# Mutating a nanobody against a Thioclava oxidoreductase

Target, the Thioclava oxidoreductase: MTQIVSKDGFVADQFADLERLAPEDYRPGAALALGPTADPGALAEQLSSAPLVEITVGGFGDGREFSIGALLRRQGYRGHLRACGPLLVDQFRALIRCGFDDIALPDEMAERQPEAQWRAVPFETGYRARLLNA

Starting nanobody, numbered sequentially: QVQLVESGGGLVQAGGSLRLSCAASGSNLDAYMQGWYRQAPGKQRELVAAIFINGLIIYADSVKGRFTLSRDNAKNTVYLQMNSLKPEDTAVYYCNVQSRRAYWGQGTQVTVSS

Predicted complex (target, then binder):
């Protein structure tokens, strides 16, 4: 079981009913499931029709999901980008800055880090506060 | 925020036709894909047809040659013409507008009787 965490807190999975398929089995319109060794440069066809890309993190401290996500955005992926796995609040914030839209956490991780921690982004420290006040 | 208005579902005999429409409206619409998914009870929601911002149209294999997606850019509306309908096309059809967020219509029932 997983919980979806966005900048707006815990949210329903808008893609819950879509099949998740690996690149080699991909069918247009399904969610594209990537592992930590994925090569975004080889995925142009799948990316063109994928409403969601889920990147499974390779383990605590791995970090390859950041590079994969950044490359997907630089290649022009315009859909929903999600990282899946045991992620911490600081990693969530970093993923958002790299172009991710949300994360999927195991329920056990979500229970240990209450929603208020995931939503806590001080206005005085974020670019959003500057944009809103400029 | 995006609002979707669907219409055109209903009951039809096998071999018949229906036309679905979905009008999308709202500010800040950054969609790259608009189209139709369908979901039968107990099944996963599957793509039926979609049109991309670059004009490319794709179809599920099960509907190629029978369904035609078209778009009226002035109205931000897509139409799904469904011909030669079969009982296996019976499902709730959902309009989808896809950007970094997914927007789904409430769904319209299409029932094809044998």
């Amino acid at each position: 079981m997983t919980q979806i965490v966005s900048k707006d807190g815990f949210v329903a999975d808008q893609f819950a009913d879509l099949e998740r398929l690996a690149p080699e089995d991909y069918r247009p319109g399904a969610a594209l499931a990537l592992g930590p060794t994925a090569d975004p440069g080889a995925l142009a066809e799948q990316l063109s029709s994928a409403p969601l890309v889920e990147i499974t993190v390779g383990g605590f401290g791995d970090g390859r999901e950041f590079s994969i996500g950044a490359l997907l955005r630089r290649q022009g992926y315009r859909g929903h980008l999600r990282a899946c796995g045991p992620l911490l609040v600081d990693q969530f914030r970093a993923l958002i800055r790299c172009g991710f839209d949300d994360i999927a956490l195991p329920d056990e991780m979500a229970e240990r880090q209450p929603e208020a921690q995931w939503r806590a982004v001080p206005f005085e420290t974020g670019y959003r506060a500057r944009l809103l006040n400029a | 925020q995006v609002q979707l208005v669907e219409s055109g579902g209903g009951l039809v005999q096998a071999g018949g036709s229906l036309r679905l429409s979905c009008a999308a409206s709202g500010s800040n619409l950054d969609a790259y894909m608009q189209g139709w998914y369908r979901q039968a009870p107990g099944k996963q929601r599957e793509l039926v047809a979609a049109i991309f911002i670059n004009g490319l149209i794709i179809y599920a294999d099960s509907v190629k040659g029978r369904f035609t997606l078209s778009r009226d850019n002035a109205k931000n509306t897509v139409y799904l013409q469904m011909n030669s309908l079969k009982p296996e096309d019976t499902a709730v059809y959902y309009c989808n507008v896809q950007s970094r967020r997914a927007y789904w219509g409430q769904g319209t029932q299409v029932t094809v009787s044998s």

All structures and binding effects here are computed, not measured.

## Y32F, F52R, N54S

Q: What follows from these mutations in CDR1 and CDR2?

A: They are predicted to impair binding. In the starting design, our incumbent, binder Tyr32 hydrogen-bonds to the target's Ala50 backbone, and binder Phe52 rests against target Ser48 and Ser49. The mutant cannot be placed reliably, so its contacts are unknown.

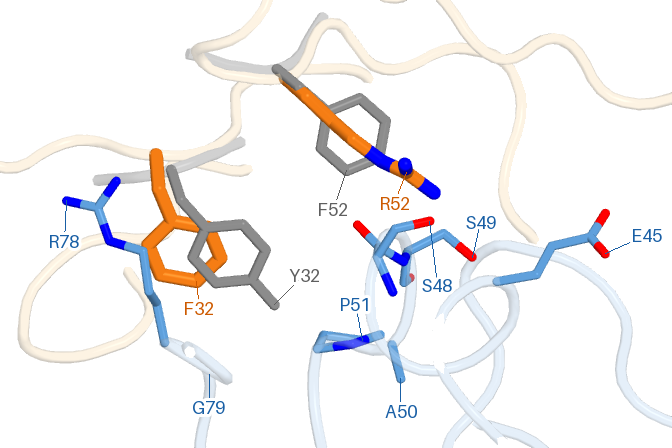
Y32F and F52R are overlaid on the incumbent's pose near target Ser48 and Ala50, with old side chains gray, new ones orange and target residues blue. Each close-up shows one of several predicted models, with close polar atoms joined by dashes; the text follows the consensus of the predictions, so the two can differ.

## Y32W, F52Q, A102K

Q: How does a larger ring fare alongside two polar replacements?

A: The mutant is predicted to bind worse. It has no dependable pose. Glutamine and lysine may poorly replace the nonpolar binder residues that meet target Ser48, Ser49 and Phe15.

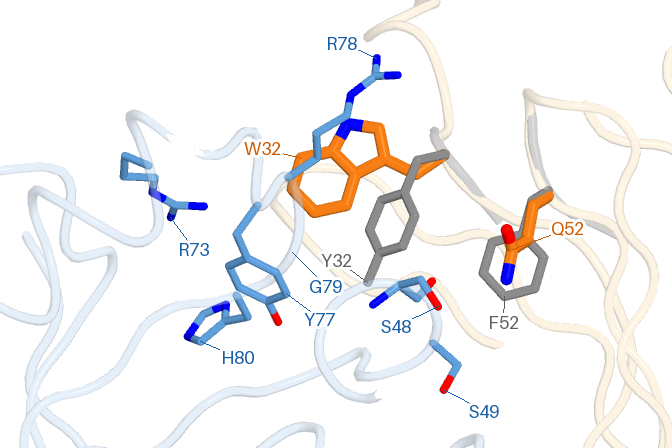
Y32W and F52Q are overlaid on the incumbent's pose near target Ser49 and Arg78.

## F52R, S99T

Q: What if arginine at 52 accompanies threonine in CDR3?

A: The pair is predicted to be strongly deleterious. Binder Ser99 only grazes target Arg78 through His80. The mutant's placement is uncertain, but a long, charged side chain plausibly suits the target's serines poorly.

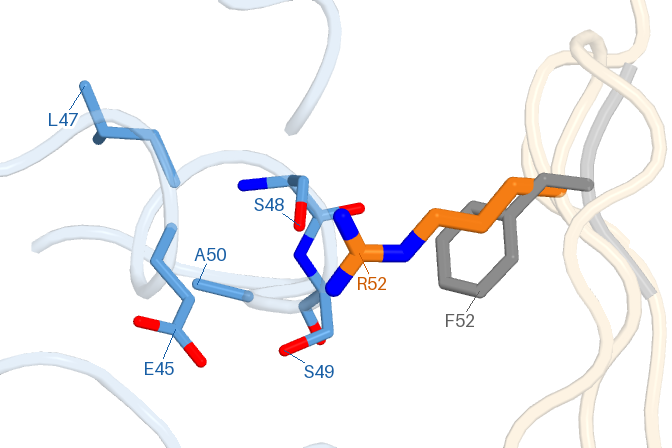
F52R is overlaid on the incumbent's pose near target Ser48 and Ser49.

## Y32D, Q98W

Q: What do an acid at 32 and tryptophan at 98 do?

A: They are predicted to impair binding greatly. No trustworthy pose emerges. The mutations remove both the ring lying against target Arg78 and Gly79 and the glutamine bonded to target Pro51's backbone; either loss could matter.

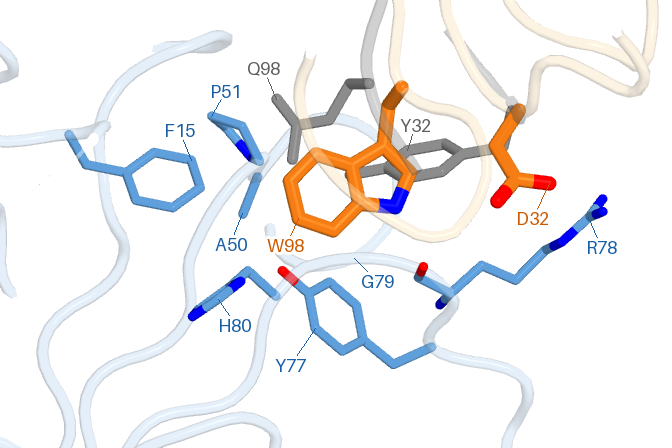
Y32D and Q98W are overlaid on the incumbent's pose near target Pro51 and Arg78.

## Y32R, F52Y

Q: How about arginine at 32 and an added hydroxyl at 52?

A: This mutant is predicted to bind far worse. Its geometry is unresolved, though exchanging a ring for a positive charge beside target Arg78 could cause repulsion.

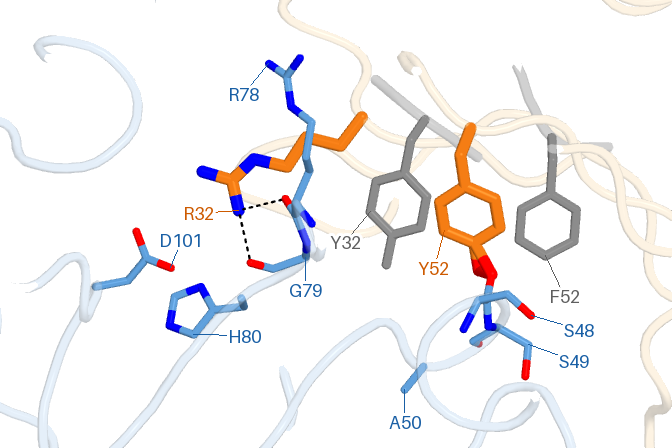
Y32R and F52Y appear with target Ser48, Ser49 and Arg78.

## M33L, F52Y, A102S

Q: What comes of one conservative mutation in each CDR?

A: The combination is predicted to be highly deleterious. In the incumbent, Met33 brushes target Ser49 and Ala102 meets target Phe15. The added hydroxyls may disturb packing, but there is no reliable pose to check.

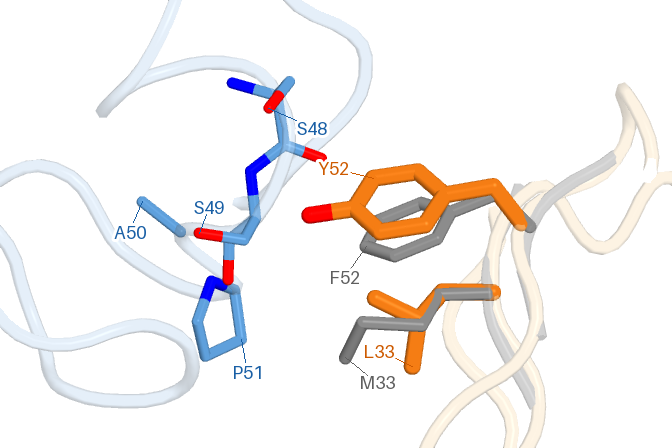
F52Y and M33L are overlaid on the incumbent's pose near target Ser49 and Pro51.

## Y32F, S99T, A102L

Q: What happens when these positions become more hydrophobic?

A: The mutant is predicted to bind better and becomes the incumbent. Binder Phe32 gives up tyrosine's hydrogen bond but packs more widely, across target Ser48 through Pro51 and Tyr77 through Gly79. Binder Leu102 keeps the backbone bond to target Gln14, while binder Thr99 remains peripheral.

Elsewhere, binder Asn54 gains a hydrogen bond to target Ser48, and binder Tyr37 leaves target Leu18 and Gly29. Broader ring packing may explain the gain, although no mutation is isolated.

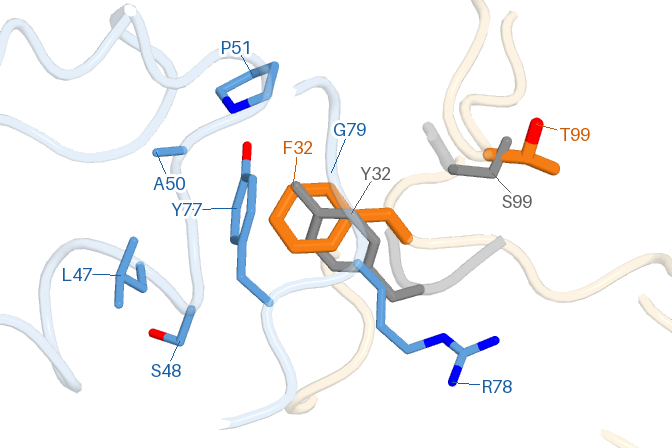
Y32F and S99T appear with target Ala50, Tyr77 and Arg78.

## L29F, F52Y, R101Y

Q: How do these aromatic replacements fare?

A: They are predicted to impair binding severely. Binder residue 29 still lacks a steady partner, residue 52 still meets target Ser49, and binder Tyr101 adds packing against target His80 and Asp101. These contacts do not explain the loss.

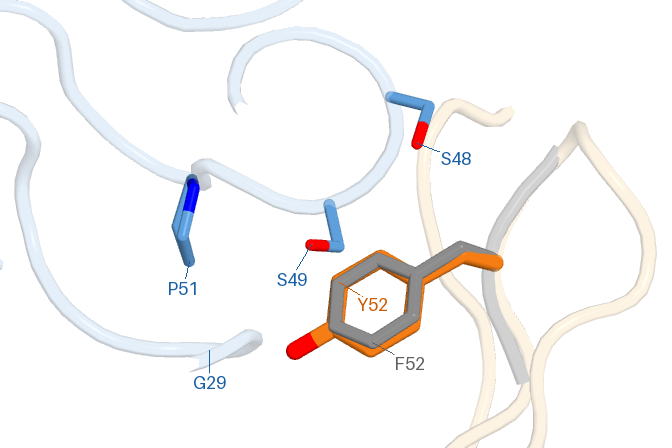
F52Y appears with target Ser48 and Ser49.

## F52L, L56T

Q: What is the effect of smaller CDR2 side chains?

A: They are predicted to be beneficial, and both carry forward. Binder Leu52 reaches target Ser48 as well as Ser49, while Thr56 lacks its predecessor's contact with target Pro28. Binder Tyr37 regains target Leu18 and Gly29, and binder Asn54 releases target Ser48. The smaller residues may let the framework settle closer.

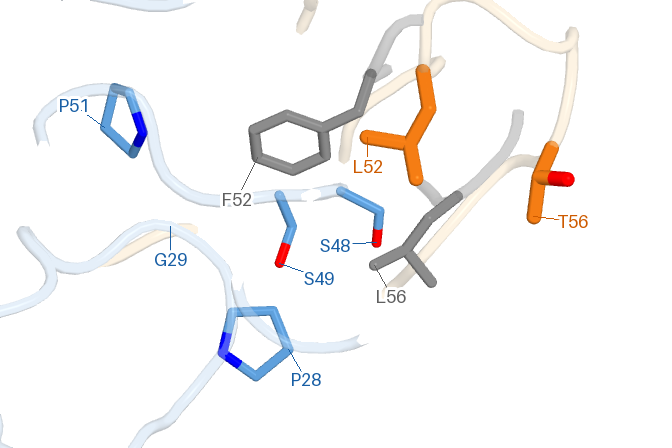
F52L and L56T appear with target Pro28, Ser48 and Ser49.

## R100Q, L102Y

Q: What if CDR3 loses a charge and gains a ring?

A: The mutant is predicted to bind worse. Binder Arg100, though near the like-charged target Arg73, forms a salt bridge with target Asp101 and hydrogen bonds with target His80 and Gly99. Glutamine loses these and meets target Leu132 instead. Binder Tyr102 keeps target Phe15 and adds Pro51, apparently too little compensation.

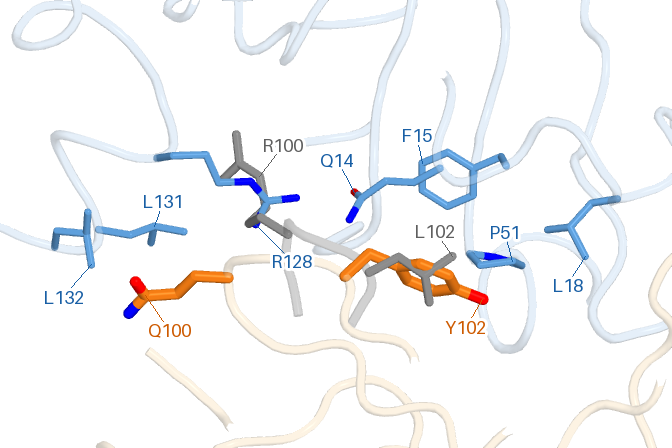
R100Q and L102Y appear with target Phe15 and Leu132, with the incumbent overlaid on the new pose.

## F32Y, R100H, L102Y

Q: How does histidine at 100 fare with tyrosines at 32 and 102?

A: This set is predicted to be severely deleterious. No convincing pose results. Histidine, shorter than arginine and mostly neutral, probably cannot maintain the salt bridge to target Asp101, though the tyrosines may contribute too.

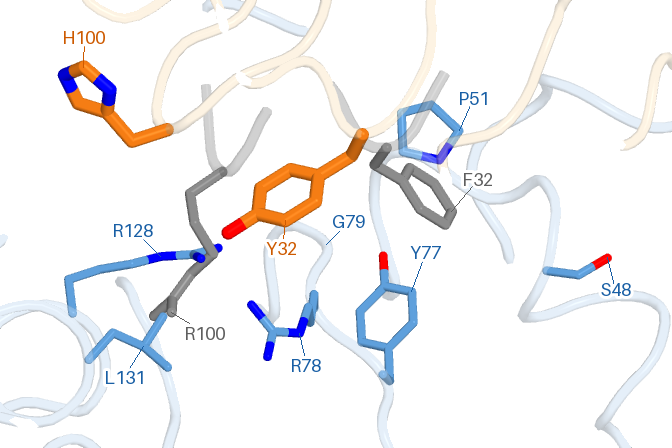
F32Y and R100H appear with target Tyr77, Arg78 and Arg128.

## T56S, I58V, L102A

Q: What follows from trimming these side chains?

A: The trimming is predicted to improve binding greatly, giving a new incumbent. Binder Ser56 has no steady partner, while Val58 rests on target Pro28, which isoleucine only skimmed. The outgoing incumbent's Leu102 met only target Phe15; alanine also packs against target Gln14 and recovers the backbone bond to it.

Binder Arg45, Gln98 and Arg100 add packing against target Leu18, Phe15 and Asp101, respectively. This suggests closer seating overall, with credit belonging to the set.

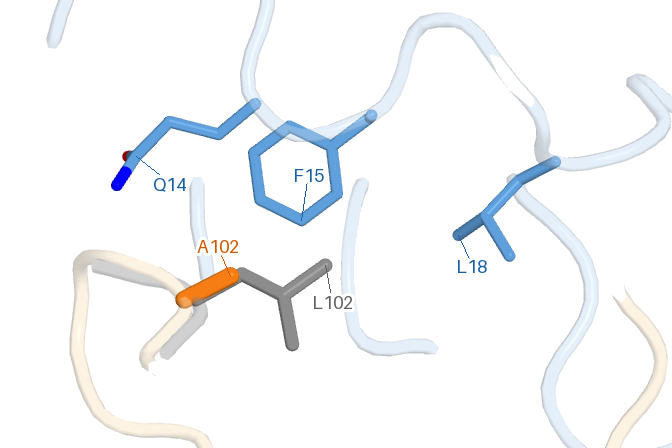
L102A appears with target Gln14, Phe15 and Leu18.

## F32Y, L52F, T99S

Q: What if these positions revert to their starting residues?

A: The mutant is predicted to bind much worse. Binder Tyr32 hydrogen-bonds to the backbone of target Leu47 and Ser48 but stops packing against target Ser48, Ala50 and Tyr77. Binder Met33 loses target Ser49 and Pro51, while binder positions 52 and 99 keep their partners. Broad packing seems worth more here than the hydroxyl's bonds.

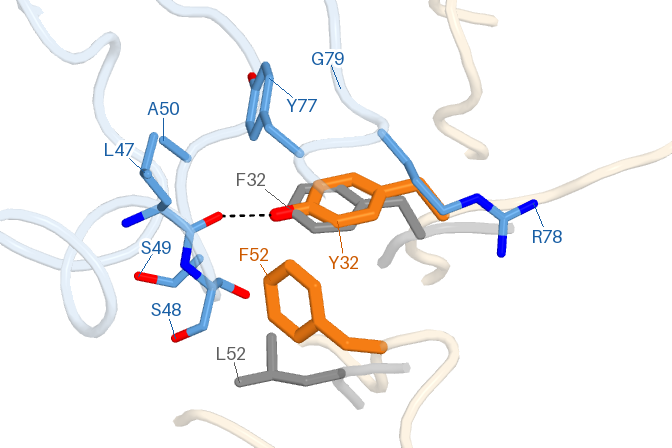
F32Y and L52F appear with target Leu47, Ser48 and Tyr77.

## F32Y, R100M, A102K

Q: What does moving a positive charge from 100 to 102 do, alongside F32Y?

A: The mutations are predicted to impair binding sharply. The mutant's position is uncertain, but methionine cannot form a salt bridge with target Asp101, and lysine may fit poorly beside target Phe15.

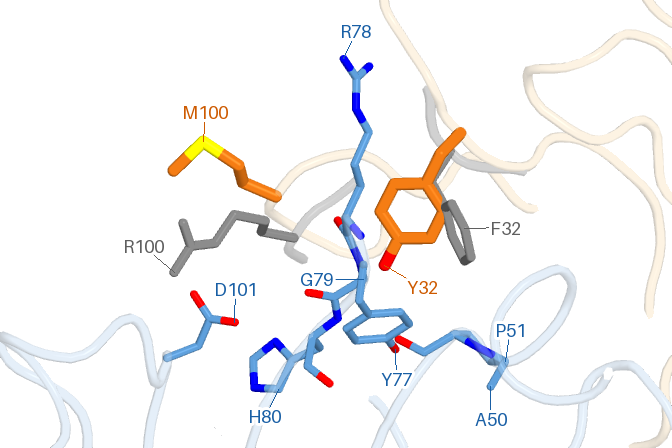
F32Y and R100M are overlaid on the incumbent's pose near target Arg78 and Asp101.

## I53S, R101P, A102M

Q: How does serine in CDR2 combine with proline and methionine in CDR3?

A: The result is predicted to bind far worse. Binder residue 53 loses target Arg78, and binder Phe32 loses target Ser48, Ala50 and Tyr77. Binder Met102 keeps the bond to target Gln14 but no longer packs against it. Proline makes no steady contact and may distort CDR3.

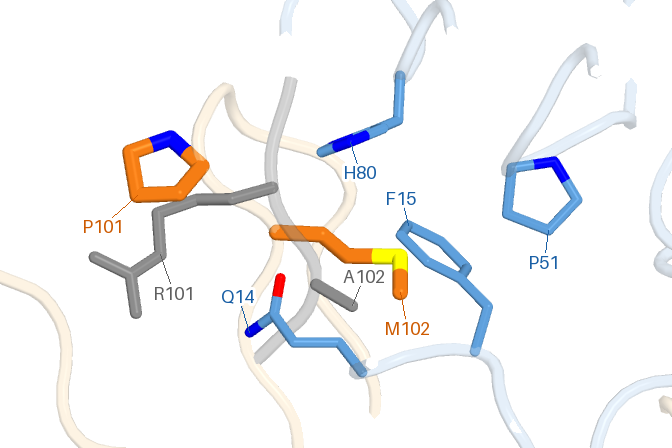
A102M and R101P appear with target Gln14, Phe15 and His80.

## I53Y, Q98W

Q: What do large aromatics at 53 and 98 bring?

A: They are predicted to be deleterious. Binder Tyr53 adds a hydrogen bond to target Arg78. Binder Trp98 reaches target Leu18 but forfeits glutamine's bond to the target's Pro51 backbone. Binder Met33, Gln39 and Arg45 each lose packing, suggesting that the bulk unsettles other contacts.

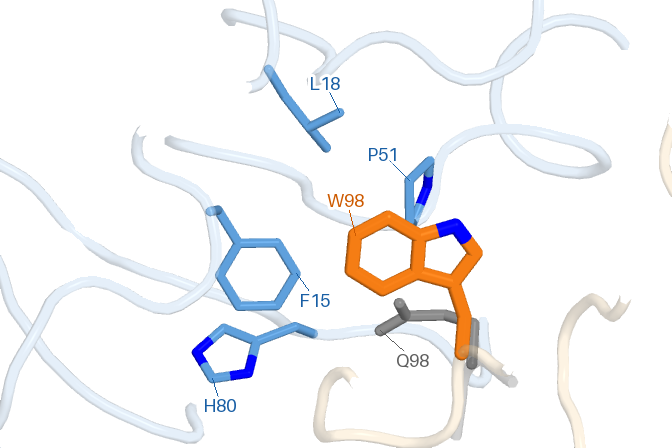
Q98W appears with target Phe15, Leu18 and Pro51.

## F32V, M33V, Q98V

Q: How does valine serve at all three positions?

A: The mutant is predicted to bind worse. Binder Val32 retains only target Arg78 and Gly79, and Val33 hardly reaches target Ser49. Binder Val98 loses target Phe15 and the bond to target Pro51. Valine seems too short for these contacts.

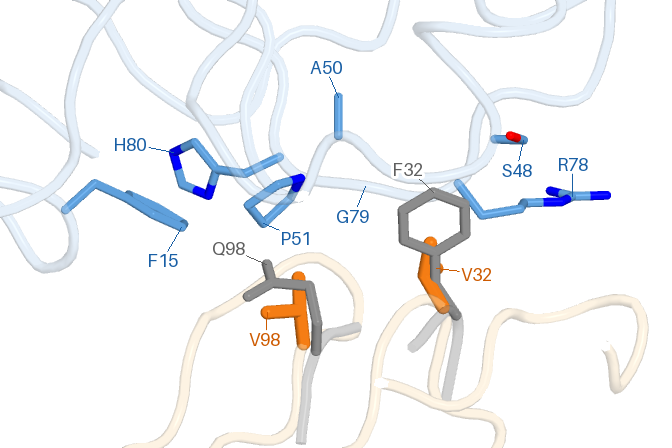
F32V and Q98V appear with target Phe15, Pro51 and Arg78.

## Y32F, F52L, L56S, I58V, S99T

The best design carries these mutations and is predicted to bind far better than the start.

Its sequence: QVQLVESGGGLVQAGGSLRLSCAASGSNLDAFMQGWYRQAPGKQRELVAAILINGSIVYADSVKGRFTLSRDNAKNTVYLQMNSLKPEDTAVYYCNVQTRRAYWGQGTQVTVSS

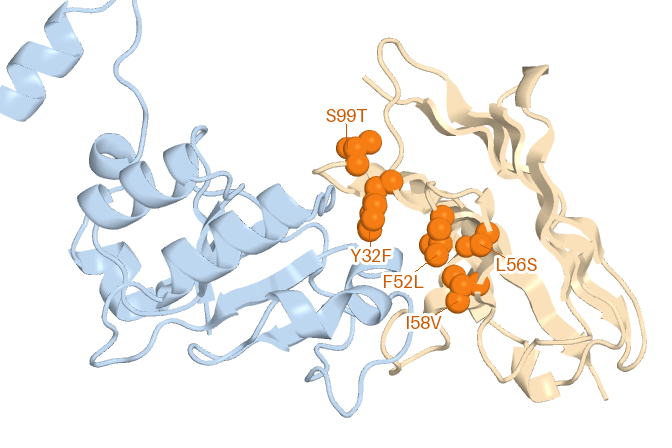
The whole complex shows the target in pale blue, the binder in pale orange and side chains differing from the start as orange spheres.

## What this target wants

The predictions favor phenylalanine at binder position 32, spread across target Ser48, Ala50 and Tyr77 through Gly79, with methionine at 33 against target Ser49 and Pro51. In CDR2 they favor aliphatic side chains: Leu52 against target Ser48 and Ser49, Ile53 against target Arg78, and Val58 against target Pro28.

In CDR3 they favor Gln98 for its bond to the target's Pro51 backbone, Arg100 for its salt bridge to target Asp101, and a small Ala102 beside target Gln14 and Phe15. Unmutated binder residues also carry the modelled interface: Asp30 and Arg45 form salt bridges with target Arg78 and Asp17, while binder Tyr37 and Trp104 hydrogen-bond to the backbone of target Gly29 and Gln14.

Because mutations always came in groups, individual preferences are inferences. With that limit, the predictions argue against a charge or hydroxyl at binder position 32, arginine or tyrosine at 52, tryptophan or valine at 98, losing the arginine at 100, and lysine or tyrosine at 102.